Client: The target is the coat protein from Atkinsviridae.

Target sequence: MAFNPASPVTGAAVTGLTSPTYTLATDVAPSMNGKQFAITALGGTQTNVEVNTVSKPFTLTFFRPQALRTLPAANPVTGVLKNVPVNTYKLIIRKGVMPSANQVPQVGRITITIDVPAGSDTYEPEDLRALMSCAAGAFYSNASGIADTILTGVM

Starting minibinder sequence: GKLYYDLSQQELLEFLWNLEKEGYVLKTGLRSLYPYEKDEIDEDDYNKWTRHEFEKDGVTYILKIKYEYEDGDLRIVVEFYEKQ

Structure prediction before any mutation:
Amino acid sequence: MAFNPASPVTGAAVTGLTSPTYTLATDVAPSMNGKQFAITALGGTQTNVEVNTVSKPFTLTFFRPQALRTLPAANPVTGVLKNVPVNTYKLIIRKGVMPSANQVPQVGRITITIDVPAGSDTYEPEDLRALMSCAAGAFYSNASGIADTILTGVM
Amino acid sequence: GKLYYDLSQQELLEFLWNLEKEGYVLKTGLRSLYPYEKDEIDEDDYNKWTRHEFEKDGVTYILKIKYEYEDGDLRIVVEFYEKQ
């Protein structure tokens, strides 16, 4: 089963939130190649955080390629593959945020772009498994550090 | 009567915010109506309306949103009217 996060999602530890969880509900994606969930409930203590609302989204959307690109034939003389095509997947998290009191909301966004060269998913897929495992682990384990940098500008 | 708009993505956000401030409550479930980027919408789904129902003071209103791709840019067309 592809993109189907457990609900509620357990949020990573972040300064200022206590035991955060996020309840997902199925939503309508903007594309047949997308799957979207809206956040409809918050667990733990998350002061001043809102669920998905009319003016302030809180959504997760995963997109697959519309059509998979495949490896072309290698040059029959040289044996070289020159332009290996790439299949791109995206995970996009949107959160409506306020730039200031009584202003039109804006949308904060995290975009995770996953580029998979054609063939790499079949030849030795362990590298792609490691890529995904490392990315997920690093982001989850250091979410508070990344958030603190965003909020303070300090690395 | 119907109101007919050509909106940017930012203008759609402002329109939705004003609806919420004016007491319109979304009634058609969890359907997302937020601005999307052009690469998030299937080419086959351009120029197709989505339909969203709002309620205010016991009256139902219809918001229809259509995404049009023109000259490399995404146009957003919106109609808003009382349901008959």

Consultant: Every structure and binding outcome here is a computed prediction, and none is measured.

Client: Binder Tyr34 rests on target Pro57, while binder Tyr36 touches target Pro30 and hydrogen-bonds to Gln36. Explain what Y34F+Y36E does to binding.

Consultant: It impairs predicted binding, so the starting design remains the template, the best design so far. The pose shifts: Phe34 meets target Arg94 and Val107, and Glu36 forms a salt bridge with target Arg109. That new charge pair apparently cannot repay the loss of the tyrosines' contacts.

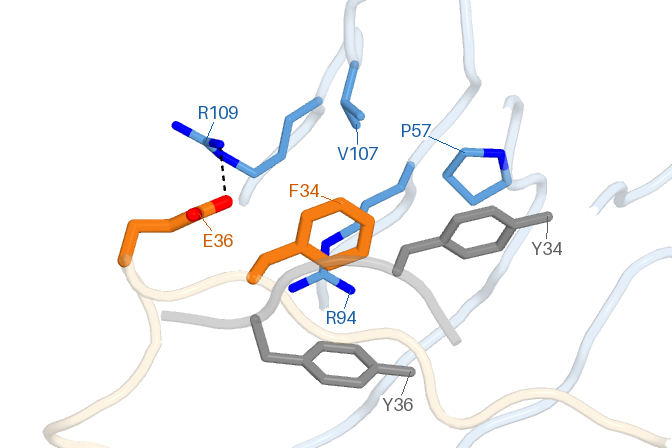
Y34F+Y36E, with old side chains in gray, new ones in orange, and target Pro57, Arg94, Val107 and Arg109 in blue. Each close-up shows one of several predicted models, with close polar atoms joined by dashes; the text follows the consensus of the predictions, so the two can differ.

Client: Binder Arg31 touches target Val28 and bonds through its backbone to Asp27, and binder Glu37 pairs with target Arg109. Would R31Y+E37D bind less well than the template?

Consultant: No, it is predicted to bind about as well, and the template stays. Tyr31 lies against target Ala25 and Ala38, with backbone bonds to Asp27 and Asn52, while Asp37 still reaches target Arg109. Preserving the backbone bond and the charge pair may explain the tie.

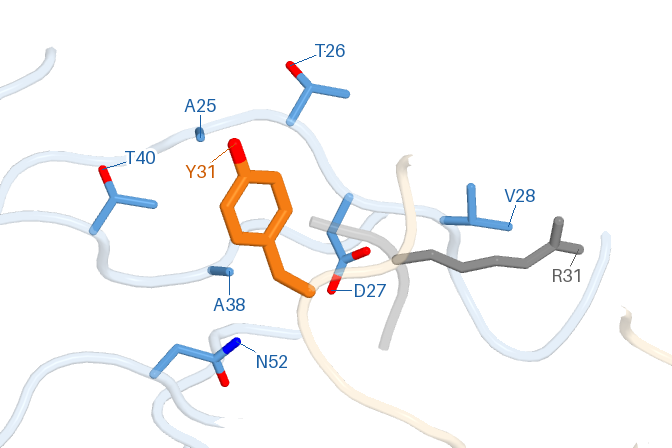
R31Y among target Ala25, Asp27, Val28, Ala38 and Asn52.

Client: Binder Leu16 contacts target Val54 and Ser55, and the backbone of binder Ser32 bonds to target Asp27. Say whether L16I+S32N raises binding.

Consultant: It does in the prediction, and this variant becomes the template. Ile16 keeps target Val54, and Asn32 meets target Pro30. Binder Leu30 takes up a backbone bond to target Asp27 and moves onto Val54 and Pro57. That nonpolar patch may seat the loop better, though neither mutation can be credited alone.

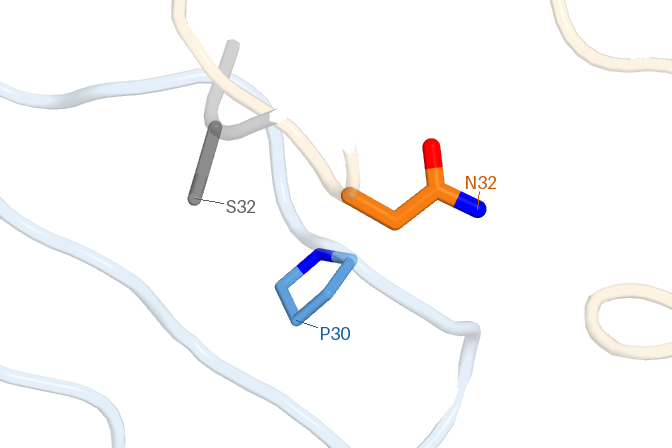
S32N beside target Pro30.

Client: L30Y+N32T replaces that leucine, along with the asparagine on target Pro30. What does it do to binding?

Consultant: It weakens modelled binding. Tyr30 sits on target Val28 instead, while Thr32 bonds to the target backbone at Thr53 and Val54. The larger ring probably fits poorly where leucine nestles.

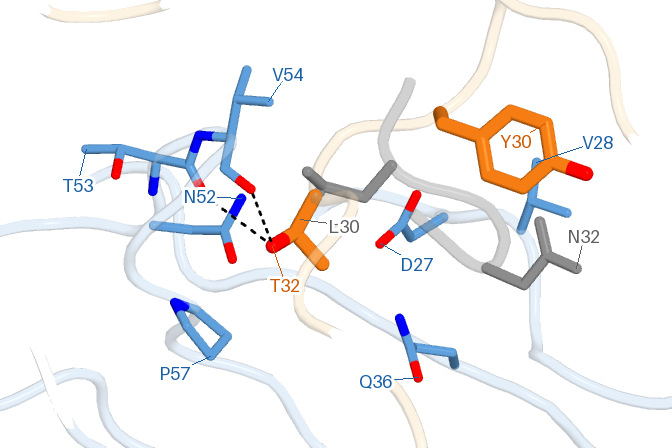
L30Y+N32T with target Asp27, Val28, Thr53, Val54 and Pro57.

Client: In the binder's helix, Trp17 covers target Ser55 and Asn102 through Pro105. Binder Arg31 touches target Val28 and makes a backbone bond to Gln36. Would W17Y+R31K bind less well than the template?

Consultant: Yes, far less well by prediction. Tyr17 misses target Asn102, Lys31 keeps only target Val28, and binder Tyr36 leaves target Thr61 and Phe63. Tryptophan's broad ring may matter, but the lysine could share the blame.

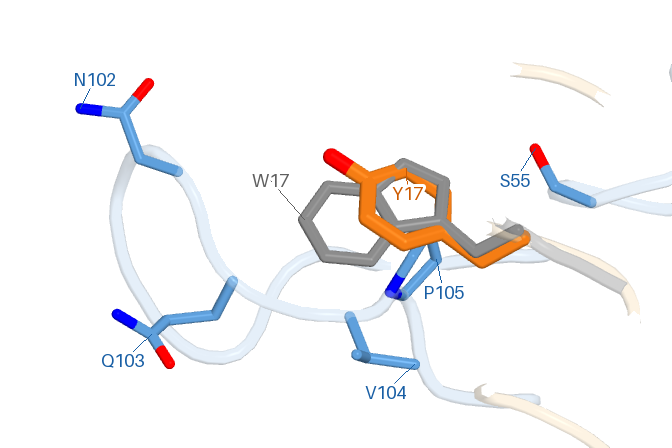
W17Y against target Ser55 and Asn102 through Pro105.

Client: R31Y+Y34N changes the same arginine and binder Tyr34, which lies on target Pro57 and Val107 and hydrogen-bonds with Val54 and Arg94. Does it raise binding?

Consultant: It doesn't; predicted binding drops sharply. Tyr31 turns to target Pro30. Asn34 retains target Val54 and Pro57 but loses Val107 and Arg94. Since Tyr31 is tolerated in an earlier variant, losing the ring at 34 is the likelier cause, although the template differs.

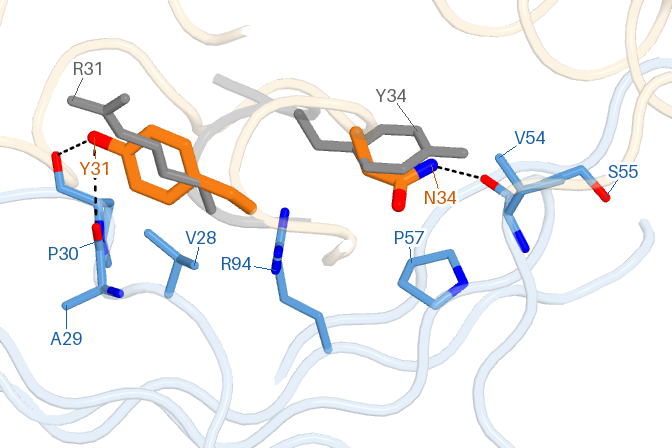
R31Y+Y34N near target Val28, Pro30, Val54, Pro57 and Arg94.

Client: In the binder's loop, Glu40 lies across target Phe63 and Ile92 and forms salt bridges with Lys90 and Arg109. Binder Glu43 just grazes target Gln66. Explain the effect of E40F+E43W.

Consultant: It is expected to impair binding. Phe40 still contacts target Phe63 and Ile92 but cannot form salt bridges, and Trp43 finds no lasting partner. Nonpolar contact alone seems insufficient beside those positive charges.

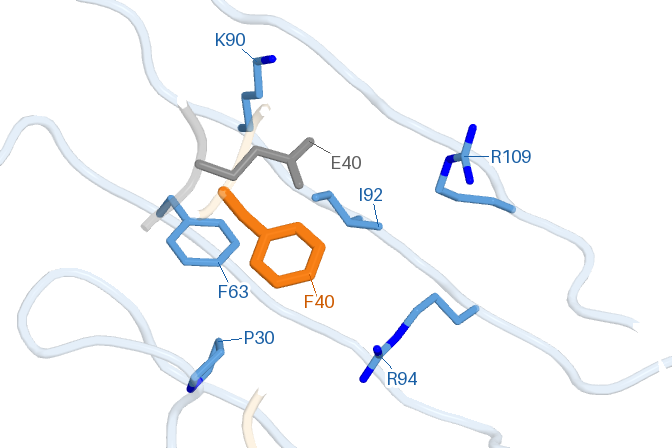
E40F with target Phe63, Lys90, Ile92 and Arg109.

Client: Glu20, in the binder's helix, touches target Val54 and hydrogen-bonds to Ser55. Binder Ile41 touches target Ser31 and makes a backbone bond to Gln66. Would E20L+I41L bind less well?

Consultant: Yes, it is predicted to bind much less well. No reliable pose emerges, so contacts cannot explain the result. Leucine's side chain cannot hydrogen-bond to target Ser55, which is one possible cost.

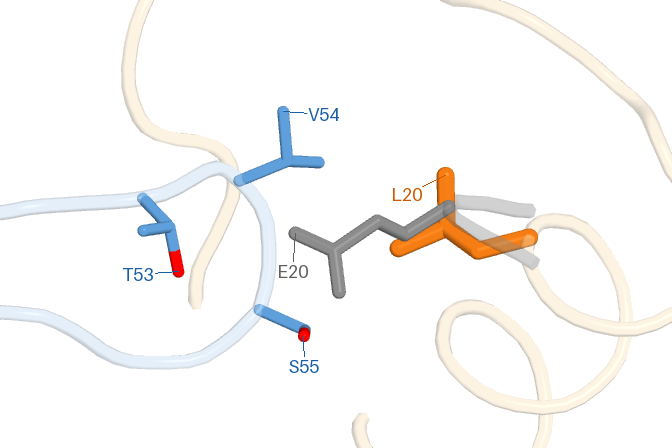
E20L near target Thr53, Val54 and Ser55.

Client: E20F+R31F replaces the binder's glutamate on target Ser55 and its arginine on target Val28. Say whether that raises binding.

Consultant: It doesn't; it greatly lowers computed binding. Again the binder's placement is too uncertain to interpret. Both variants with this problem put a nonpolar residue at 20, hinting that a polar group helps there.

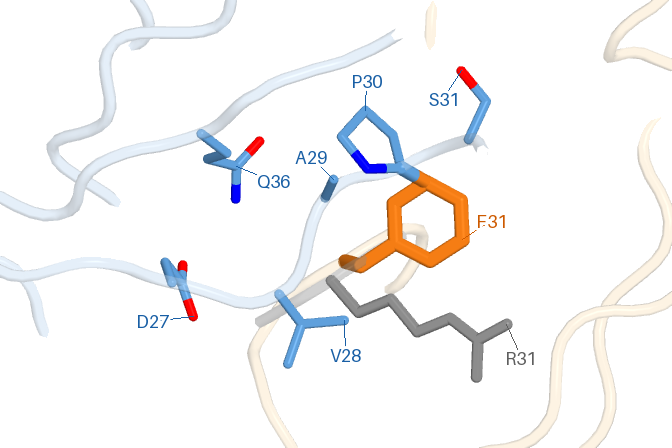
R31F near target Asp27, Val28, Pro30 and Gln36.

Client: With binder Arg31 on target Val28, and binder Glu40 bridging target Lys90 and Arg109, what does R31H+E40D do to binding?

Consultant: It severely impairs predicted binding. His31 keeps target Val28, but Asp40 holds only target Arg109, giving up Phe63, Lys90 and Ile92. Aspartate has the same charge with one carbon less, so reach may matter as well.

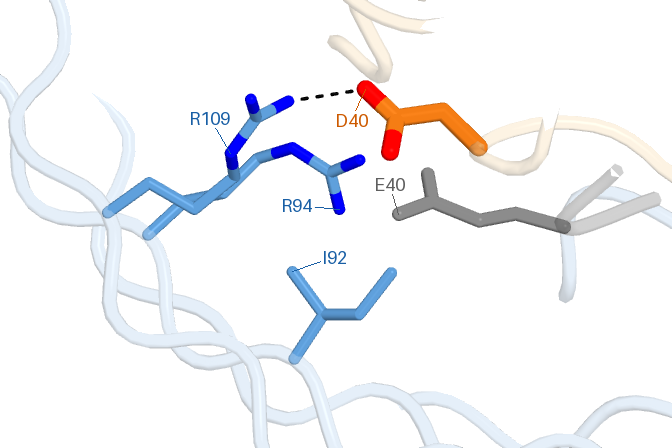
E40D with target Ile92, Arg94 and Arg109.

Client: Binder Tyr36 sits among target Pro30, Thr61, Phe63, Ile92 and Arg94, sharing Phe63 and Ile92 with binder Glu40. Would Y36H+E40L bind less well than the template?

Consultant: Yes, far less well in the model. His36 only brushes target Arg109, and Leu40 has no stable contact. Changing both together probably releases the loop from this face of the target's sheet.

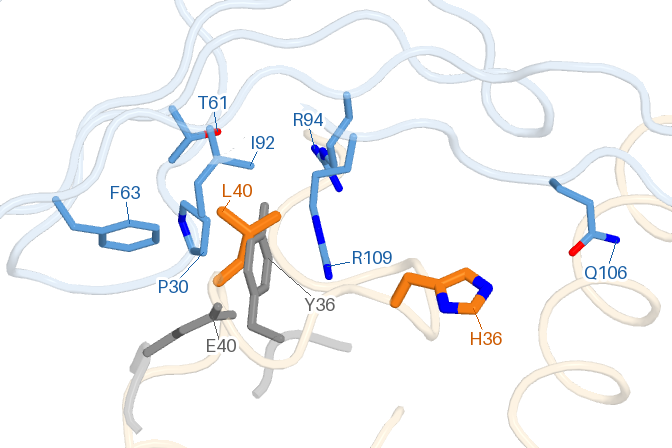
Y36H+E40L with target Pro30, Thr61, Phe63, Ile92, Arg94 and Arg109.

Client: E40R+I41Y alters the binder's glutamate between target Lys90 and Arg109, and its isoleucine on target Ser31. Does binding rise?

Consultant: It doesn't; it is predicted to fall steeply. Neither new residue settles against the target, and binder Leu30 loses target Val54. Arginine at 40 is plausibly repelled by the positive residues that attract glutamate.

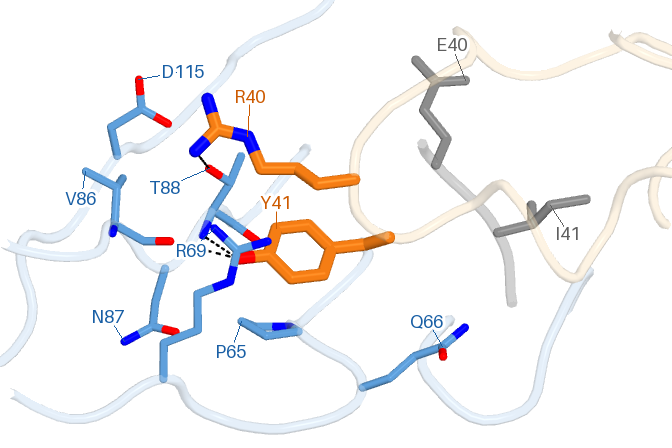
E40R+I41Y with target Pro65, Gln66, Arg69 and Asn87.

Client: Y36P+E40D changes the binder pair that shares target Phe63 and Ile92. Explain what it does to binding.

Consultant: It reduces modelled binding. Pro36 makes no persistent contact, and Asp40 pairs only with target Lys90. The missing aromatic ring is a likely cost, and aspartate again seems too short to span both positive partners.

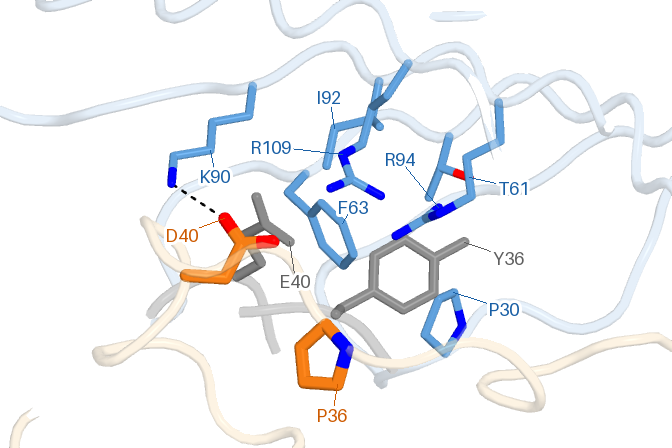
Y36P+E40D with target Thr61, Phe63, Lys90, Ile92 and Arg109.

Client: Binder Asp39 forms a salt bridge with target Lys90, and binder Ile41 contacts target Ser31 and Gln66. Would D39M+I41Q bind less well?

Consultant: Yes, the predicted loss is large. Met39 leans on target Phe63 and Lys90, while Gln41 bonds to target Ala67, Asn87 and Thr88. These new hydrogen bonds may pull the loop out of place just as it loses a salt bridge.

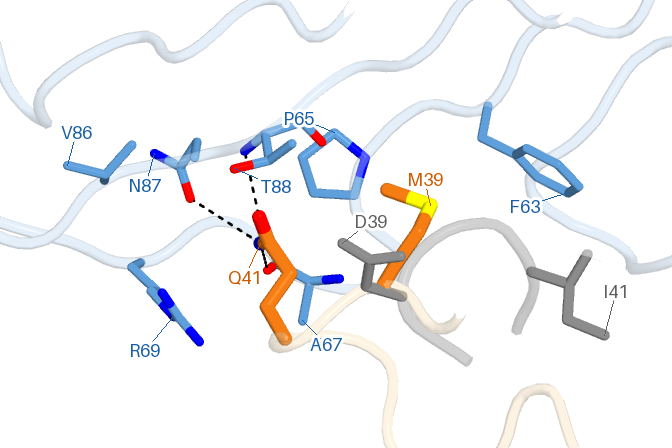
D39M+I41Q with target Phe63, Pro65, Ala67, Asn87 and Thr88.

Client: Binder Glu20 hydrogen-bonds to target Ser55, and binder Tyr36 to target Gln36 and Thr61. Say whether E20D+Y36F raises binding.

Consultant: It does by prediction, and this variant becomes the template. Asp20 preserves the contacts with target Val54 and Ser55, hydrogen bond included. Phe36 loses the hydroxyl's bonds but keeps the ring's packing, suggesting that the ring is what counts. No new contact explains the gain, and either mutation could be responsible.

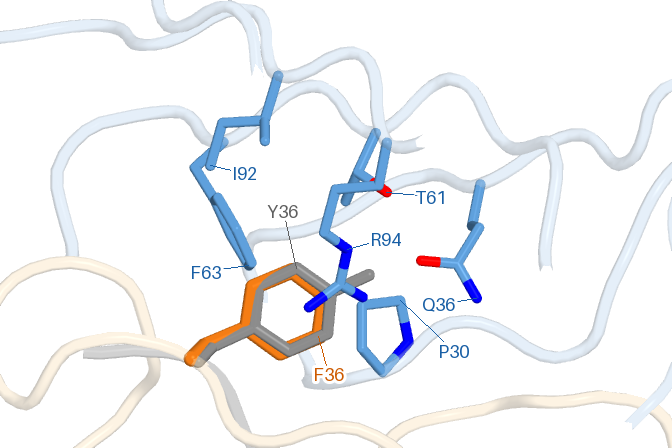
Y36F among target Pro30, Gln36, Thr61, Phe63, Ile92 and Arg94.

Client: Binder Leu30 still rests on target Val54 and Pro57, and binder Glu40 still pairs with target Lys90 and Arg109. What does L30E+E40K do?

Consultant: It strongly impairs computed binding. Glu30 abandons the nonpolar patch for target Gln36 and Arg94, and Lys40 has no consistent partner. Lost packing and charge repulsion probably both contribute.

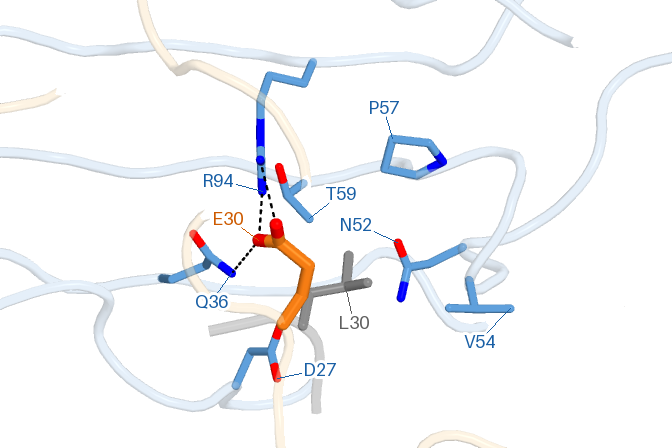
L30E with target Asp27, Gln36, Val54, Pro57 and Arg94.

Client: E40Q+D45A neutralizes that same glutamate and binder Asp45, which touches target Ser31 and bonds to the backbone of Met32. Would it bind less well than the template?

Consultant: Yes, it is expected to. Gln40 touches target Lys90 and Ile92 and bonds to Thr111, but has no salt bridges. Ala45 keeps only target Ser31. Glutamine is about glutamate's size, which points to charge, though the bond lost at 45 may also count.

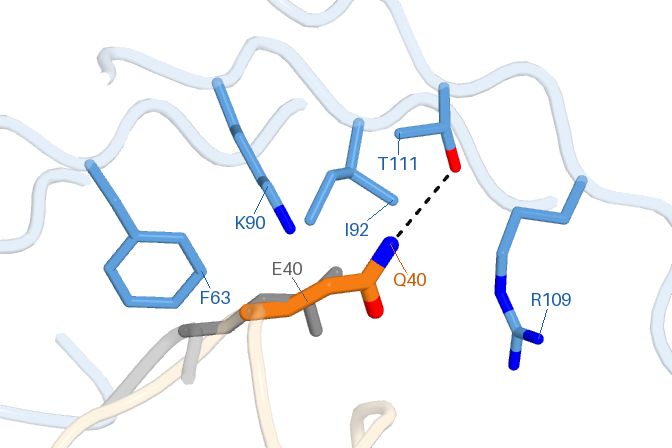
E40Q with target Phe63, Lys90, Ile92, Arg109 and Thr111.

Client: In the binder's helix, Glu14 touches target Val104, and Asp20 holds target Val54 and Ser55. Does E14D+D20P raise binding?

Consultant: It doesn't; predicted binding is far lower. Asp14 hardly reaches target Val104, and Pro20 keeps only target Val54. Proline gives up the hydrogen bond to target Ser55 and may also distort the helix.

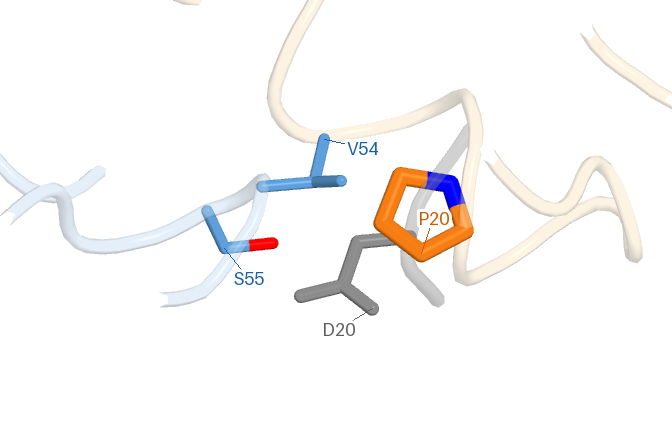
D20P beside target Val54 and Ser55.

Client: Which design comes out best overall?

Consultant: The one carrying L16I+E20D+S32N+Y36F. It is predicted to bind far better than the start, with a confidently modelled interface.

Final sequence: GKLYYDLSQQELLEFIWNLDKEGYVLKTGLRNLYPFEKDEIDEDDYNKWTRHEFEKDGVTYILKIKYEYEDGDLRIVVEFYEKQ

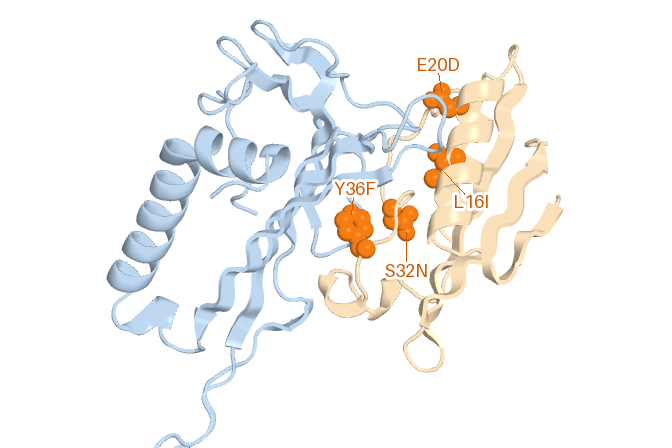
The final complex, with the target in pale blue, the binder in pale orange, and side chains that differ from the start as orange spheres.

Client: What does this target want from a binder?

Consultant: The predictions favor a helix and a long loop gripping together, though paired mutations make each preference an inference. On the helix, they favor Ile16 against target Val54, a broad Trp17 over target Asn102 through Pro105, and an acidic residue at 20 that hydrogen-bonds to target Ser55.

In the loop, they favor nonpolar Leu30 on target Val54 and Pro57, Asn32 by target Pro30, and Tyr34 across target Pro57 and Val107. Position 36 suits a phenyl ring against target Thr61, Phe63 and Ile92, with no need for a hydroxyl. Binder Asp39 complements target Lys90, and binder Ile41 fits against target Ser31 and Phe63. Between them, Glu40 appears to have both the charge and the length to span target Lys90 and Arg109, and every variant replacing it has weaker predicted binding.

The predictions argue against nonpolar residues or proline at binder position 20, an aromatic or acidic residue at 30, smaller or nonaromatic side chains at 34 and 36, and shortening, neutralizing or reversing the acid at 40.